Engineer: A tyrosine stands out at this site, next to a second one on a strand. The target is a NusG family transcription termination/antitermination protein from Enterobacter agglomerans.

Target: MERWYITHCQSKNLMRILKQATMLSSECYLPVETRITRRKDCGGTRFSQKPLFPGYLFIRFDLEVIHPGKFTDINGIYYFLTTGEKLCVINDDIVNALKCVHNLRFEPSGNCVQCTNFSAALISSIQRIYTISGPLERQVELLKLLQSDDFLVRH

Starting minibinder: QEELRRRLEELSELYQRLFQEFVSRFGDQKRFSPREERERQEALRRIYEAHRQAEEVVDQLRALQ

The predicted pose of the binder on its target:
């Protein structure tokens, strides 16, 4: 069964890493936040993106089909996060809600119908992560969400 | 609450330093001797410990609400 896993990876050359990991997996996901700033010199609007969880890359694959070592052989993927002695698994609803909240916040013409498919508590938890300035605190909040009773994935 | 926030900032700085040290020592290397693998695992343990301590601080901050 394919599941979502988290790797800790370098911040440089993310496009190469994504390409190489996607060749081995069914999907890779790098959560980002989009910042909107008003330029002082021209009054225009500028959009920039940075990782929502710096150093984290989400990879969807089947542990019975592909050994995790295939991904850590990629330069810039250092290790998979674990809980205890097992790989940390992300509930599919959390990944899909992350994508949905990003679209809601940063695509003004976007439809929020997909966000109504998730619990208000899940959506609120993700929106709160965007209010956190520290990368470590964001990572902690993500991991607490993954391990909550509502989203715990059995190994 | 202010003391717990200061502690979390200190842990964030520690985490970033430990991760940068890990990358500097092991990031480009793919094969490790038994000694190097032990050193790599110890470096990872320190990163996990900083994360665990940050989780405890976050729990304490939530309990104060």
């Amino acid at each position: 069964m394919e599941r979502w896993y988290i790797t800790h990876c370098q911040s440089k050359n993310l496009m190469r890493i994504l390409k190489q990991a996607t060749m081995l997996s069914s999907e890779c996901y790098l959560p980002v936040e989009t910042r909107i700033t008003r330029r002082k010199d021209c009054g225009g609007t500028r959009f920039s993106q940075k990782p929502l969880f710096p150093g984290y890359l989400f990879i969807r694959f089947d542990l019975e089909v592909i050994h995790p070592g295939k991904f850590t052989d990629i330069n810039g993927i250092y290790y998979f996060l674990t809980t205890g002695e097992k790989l940390c698994v992300i509930n599919d609803d959390i990944v899909n809600a992350l994508k949905c909240v990003h679209n809601l916040r940063f695509e003004p013409s976007g439809n929020c119908v997909q966000c109504t498919n998730f619990s208000a508590a899940l959506i609120s938890s993700i929106q709160r992560i965007y209010t956190i300035s520290g990368p470590l605190e964001r990572q902690v909040e993500l991991l607490k969400l993954l391990q909550s009773d509502d989203f715990l994935v059995r190994h | 609450q202010e003391e717990l926030r200061r502690r979390l900032e200190e842990l964030s700085e520690l985490y970033q330093r430990l991760f940068q040290e890990f990358v500097s020592r092991f990031g480009d290397q793919k094969r490790f001797s038994p000694r190097e693998e032990r050193e790599r695992q110890e470096a990872l343990r320190r990163i996990y410990e900083a994360h665990r301590q940050a989780e405890e601080v976050v729990d304490q901050l939530r309990a104060l609400q």

Analyst: Every structure and binding verdict here comes from computation, with no measurement behind it. The binder lays two helices and their connecting loop against the target.

Engineer: How does the binder mutant Gln16Asn/Phe22Trp/Asp59Ala fare?

Analyst: Predicted affinity decreases sharply, and no reliable pose emerges. Phe22 rests on target Tyr79, where tryptophan may be too bulky, and alanine cannot keep Asp59's salt bridge to target Lys144. Gln16 only grazes the target.

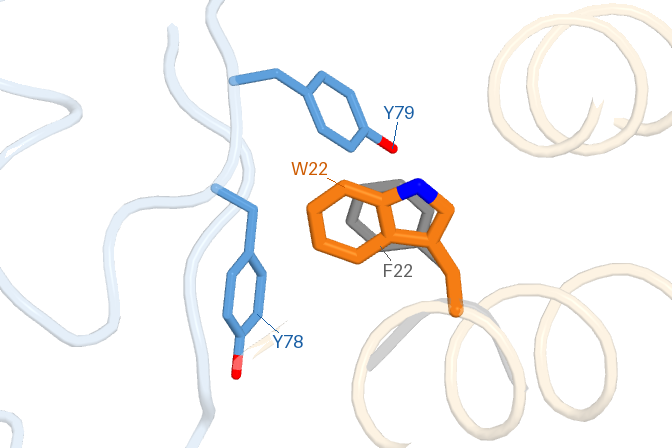
Phe22Trp overlaid on the parent pose near Tyr78 and Tyr79, with the old side chain gray, the new orange and target residues blue. Only one of the repeated predictions is pictured each time, with dashes for its possible hydrogen bonds; only those that persist from model to model count as bonds in the text.

Engineer: And Ser12Leu/Phe19Gln/Lys30Gln?

Analyst: It comes out far behind in the prediction, with no dependable placement. Ser12 touches target Leu136, Phe19 lies against target His8 and Tyr78, and the loop's Lys30 hydrogen-bonds to the backbone of target Thr72 and Ile74. Losing the ring or the lysine could matter.

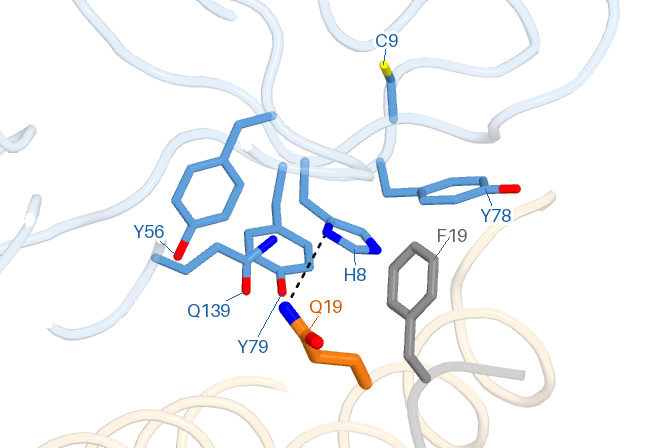
Phe19Gln near target His8, Tyr56 and Tyr78.

Engineer: What about Leu11Glu/Gln16Asp/Asp59Glu?

Analyst: This is expected to be a much weaker binder, its pose uncertain. Leu11 and Gln16 hardly reach the target, and glutamate keeps the charge facing target Lys144, so the contacts offer little explanation.

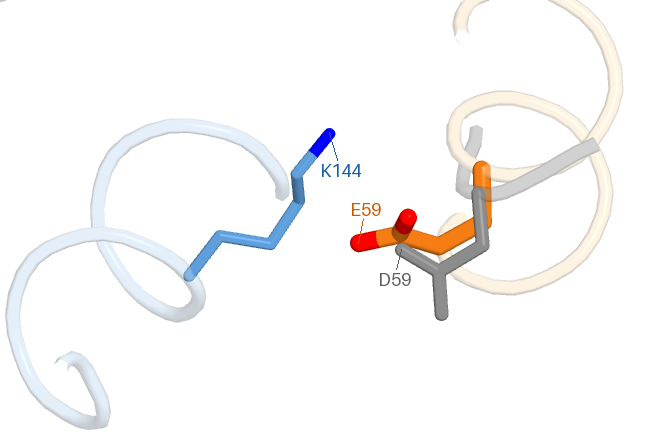
Asp59Glu beside target Lys144.

Engineer: Arg40Met/Leu44Ile/His51Leu/Val58Lys?

Analyst: Predicted affinity is far lower, without a trustworthy complex. Methionine cannot make Arg40's hydrogen bond to the target's Tyr78 backbone, nor leucine His51's to target Gln139. Replacing Val58 may also put like charges together at target Lys144.

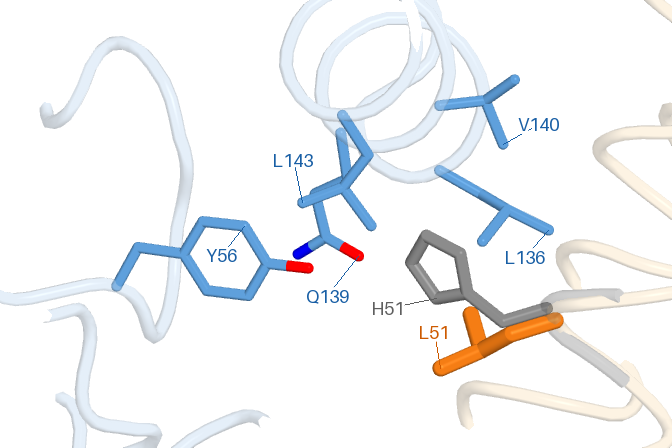
His51Leu on the parent pose, near target Leu136, Gln139 and Val140.

Engineer: What happens with Phe19Ile/Gly27Pro/Lys30Arg?

Analyst: Predicted affinity decreases steeply, and the pose is unresolved. Isoleucine lacks Phe19's flat face, proline may constrain the loop near target Tyr78, and arginine keeps Lys30's charge but changes its shape.

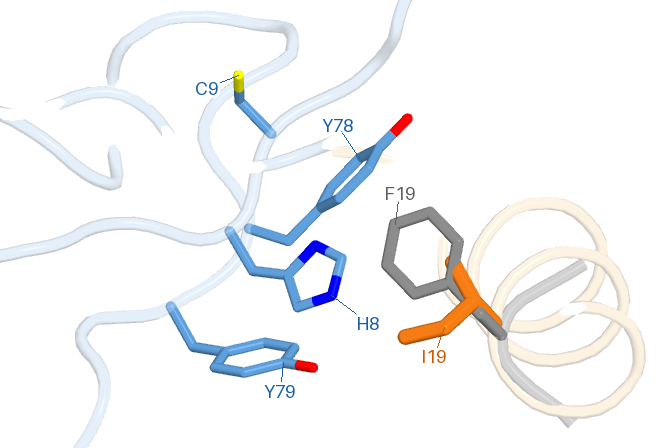
Phe19Ile on the parent pose, near target His8 and Tyr78.

Engineer: And Arg40Tyr/Tyr48His/Glu55Asp?

Analyst: It falls far behind in the prediction, lacking a credible pose. Arg40's backbone bond is again at stake, and aspartate may be too short to lean on target Val140 as Glu55 does. Tyr48 makes only glancing contact.

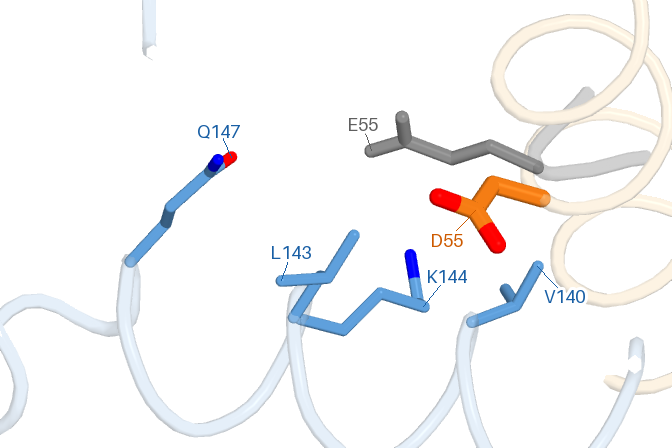
Glu55Asp on the parent pose, near target Val140 and Lys144.

Engineer: How about Tyr15Gln/Leu44Ile/His51Val?

Analyst: Predicted affinity increases greatly, and this becomes the parent sequence. Gln15 keeps the hydrogen bond to target Gln139 but gives up the tyrosine's packing and its bond to target His8. Ile44 still sits on target Tyr79. Val51 merely brushes target Leu136, Val140 and Leu143, whereas histidine packed closely and bonded to Gln139. Smaller residues may let the helices settle better, though no single substitution can take the credit.

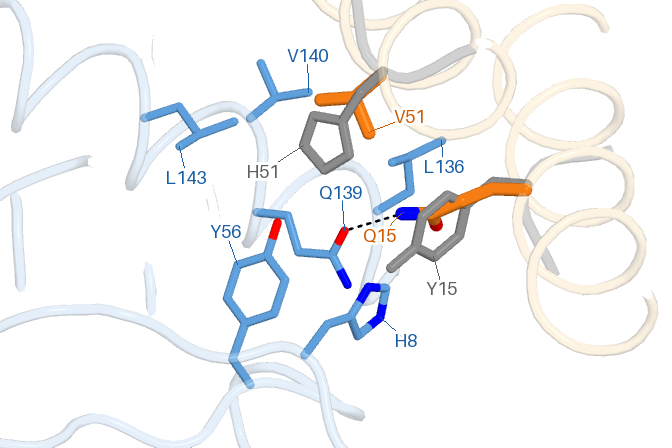
His51Val and Tyr15Gln around target Leu136, Gln139 and Val140.

Engineer: From there, Ser12Gly/Val23Gly/Asp28Pro?

Analyst: Predicted affinity is essentially unchanged, so the parent sequence stays. The glycines loosen contact with target Leu136 and Tyr78, and position 28 stays clear of the target. Binder Phe19 trades target Tyr78 for Tyr56 while binder Phe22 gains target His8, perhaps compensating.

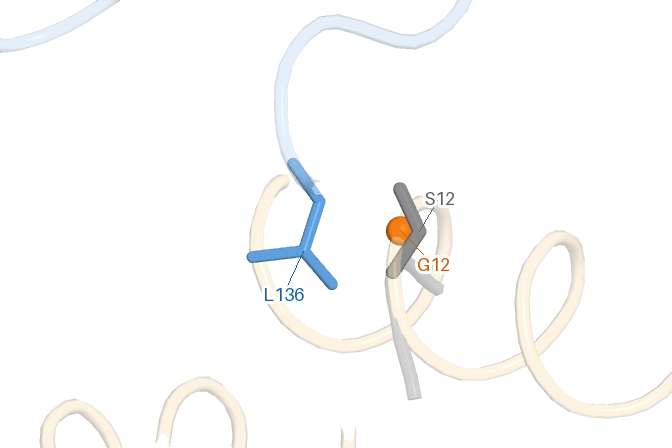
Ser12Gly beside target Leu136.

Engineer: Ser12Glu/Phe19Ile/Asp28Arg/Arg62Glu?

Analyst: A much weaker binder is expected, with no settled pose. Phe19's ring goes again, and Arg62's salt bridge to target Glu141 gives way to possible repulsion. Glu12 would also put charge by the target's nonpolar Leu136.

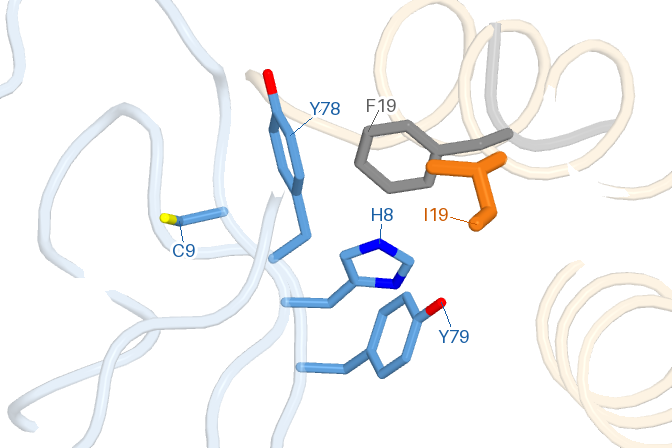
Phe19Ile on the parent pose, beside target His8, Tyr78 and Tyr79.

Engineer: What does Phe22Leu/Lys30Leu/Arg40Lys do?

Analyst: Predicted affinity is much lower, and the placement is unreliable. Phe22's ring now lies on target Tyr78 and Tyr79, which leucine may cover less well. Leu30's side chain cannot hydrogen-bond, and Lys40 may miss the backbone that arginine reaches.

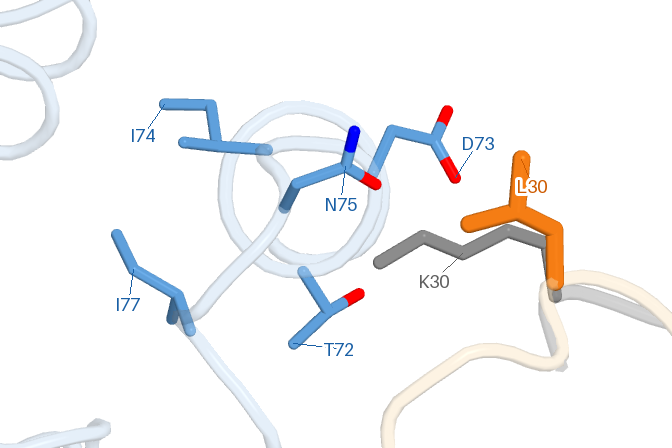
Lys30Leu on the parent pose, near target Thr72, Asp73 and Ile74.

Engineer: And Phe19Ile/Val23His/Glu42Arg/Ile44Leu?

Analyst: It comes out far behind in the prediction, with no convincing pose. Positions 19, 23 and 44 all meet the target's aromatic patch of His8, Tyr78 and Tyr79, so its fit may be disrupted. Glu42 has no lasting contact.

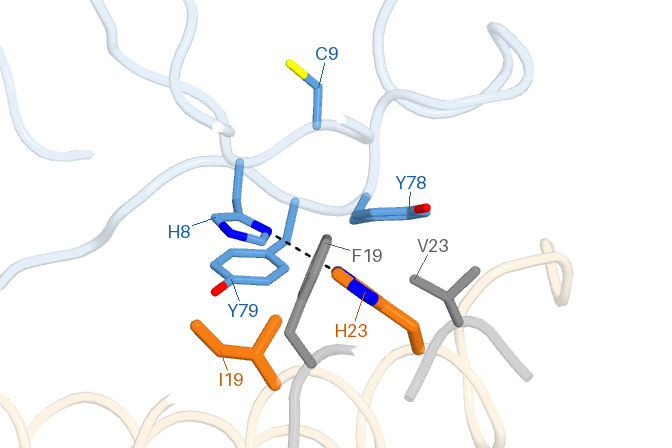
Phe19Ile and Val23His near target His8, Tyr78 and Tyr79.

Engineer: Val23Ile/Ile44Leu/Ala63Arg?

Analyst: Predicted affinity decreases heavily, leaving the pose in doubt. Ile23 might crowd target Tyr78, Leu44 restores the starting residue at target Tyr79, and Ala63 is off the interface. The contacts don't explain so large a drop.

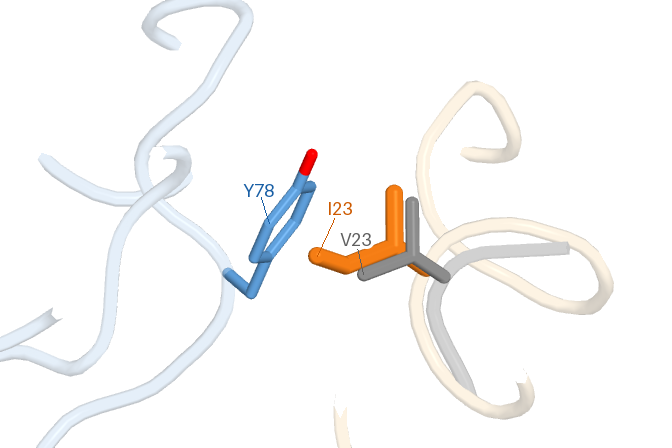
Val23Ile on the parent pose, beside target Tyr78.

Engineer: What of Ser12Gly/Leu14Glu/Val23Gly/Ser33Gly?

Analyst: It is expected to be a stronger binder and becomes the parent sequence. Gly12 and Gly23 again ease off target Leu136 and Tyr78, while binder Phe19 shifts to target Tyr56 and Phe22 picks up target His8. The earlier mutant with these glycines was neutral, so the gain may involve Glu14, Gly33 or the absence of Pro28. None of those positions has steady target contact.

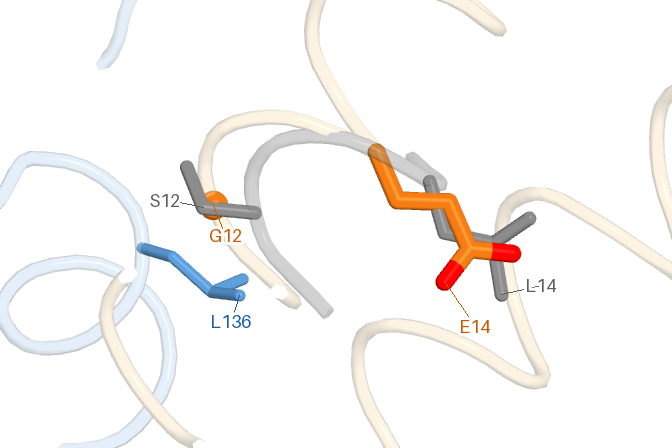
Ser12Gly and Leu14Glu, with target Leu136.

Engineer: Arg5Ile/Phe19Leu/Glu55Ala?

Analyst: Predicted affinity is far lower. Ile5 loses the salt bridge to target Glu137, and Leu19 touches target His8 and Tyr78 instead of His8 and Tyr56. Ala55 still meets target Val140. Elsewhere, binder Phe22 leaves His8, and Lys30 swaps its backbone bond with target Ile74 for one with Asp73. The lost charge pair and ring are plausible causes.

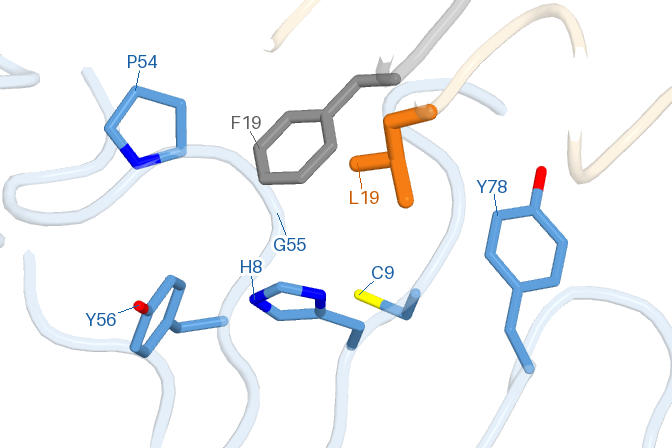
Phe19Leu among target His8, Tyr56 and Tyr78.

Engineer: How does Lys30Leu/Ala54Leu/Asp59Tyr do?

Analyst: It lands far behind in the prediction, with no firm pose. The lysine's backbone bonds and the salt bridge to target Lys144 are forfeited, and leucine may not fit where Ala54 meets target Leu136.

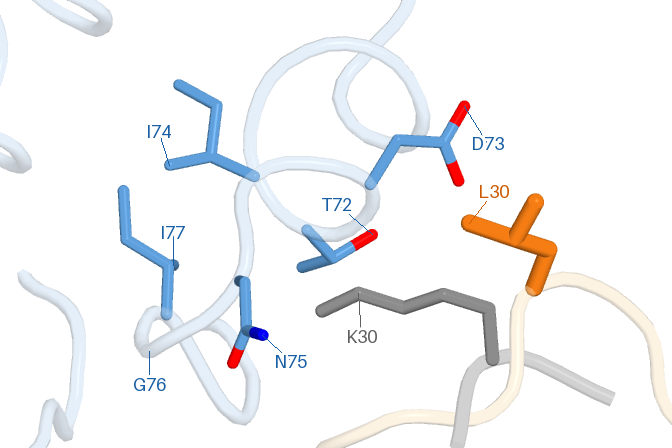
Lys30Leu near target Thr72, Asp73 and Ile74.

Engineer: And Lys30Tyr/Tyr48Met/Arg62Asp?

Analyst: Predicted affinity decreases markedly, and no dependable complex appears. Tyrosine is a poor mimic of Lys30, methionine cannot make the hydrogen bond Tyr48 now has with the target's Thr82 backbone, and Asp62 may repel target Glu141.

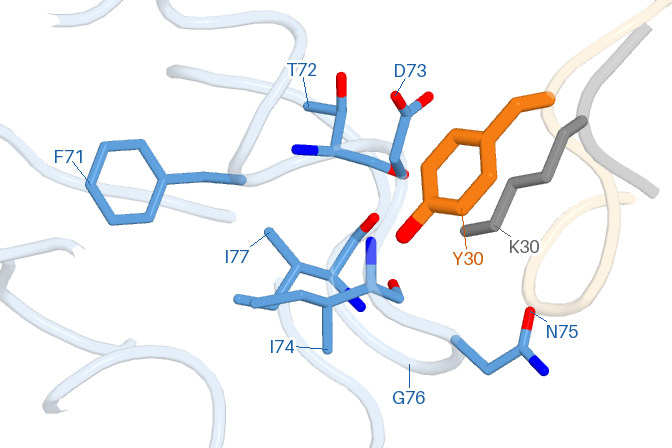
Lys30Tyr on the parent pose, near target Thr72 through Asn75.

Engineer: Which design is best overall?

Analyst: The one carrying Ser12Gly/Leu14Glu/Tyr15Gln/Val23Gly/Ser33Gly/Leu44Ile/His51Val. Its predicted affinity is far higher than the starting design's, and its interface is modelled with confidence.

Final sequence: QEELRRRLEELGEEQQRLFQEFGSRFGDQKRFGPREERERQEAIRRIYEAVRQAEEVVDQLRALQ

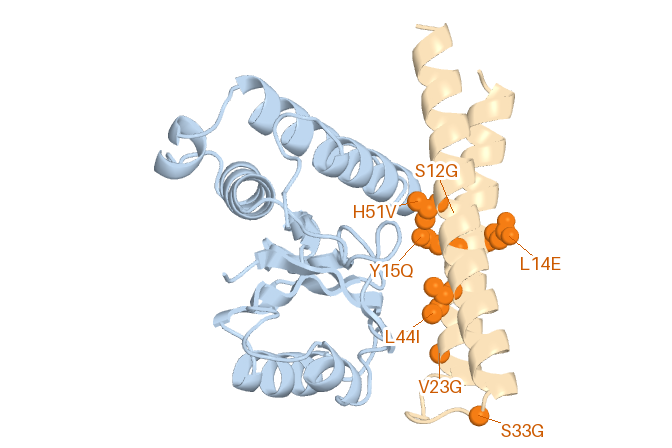
The final complex, target pale blue and binder pale orange, with side chains that differ from the start as orange spheres.

Engineer: So what does this target want from a binder?

Analyst: Substitutions came in groups, so individual roles remain inferences. The predictions favor binder Phe19 and Phe22, with Ile44, against the target's His8, Tyr56, Tyr78 and Tyr79. They favor Lys30, Arg40 and Tyr48 as hydrogen-bond partners for target backbone, and Arg5, Asp59 and Arg62 paired with target Glu137, Lys144 and Glu141.

Along the target helix bearing Leu136, Gln139 and Val140, they favor modest side chains: binder Gln15 for the hydrogen bond, and nonpolar Val51, Ala54 and Val58. Glycine is tolerated at binder positions 12 and 23. They disfavor added bulk at those two positions, losing Phe19's ring, reversing Arg62's charge, and replacing Lys30 or Arg40, even with another basic residue.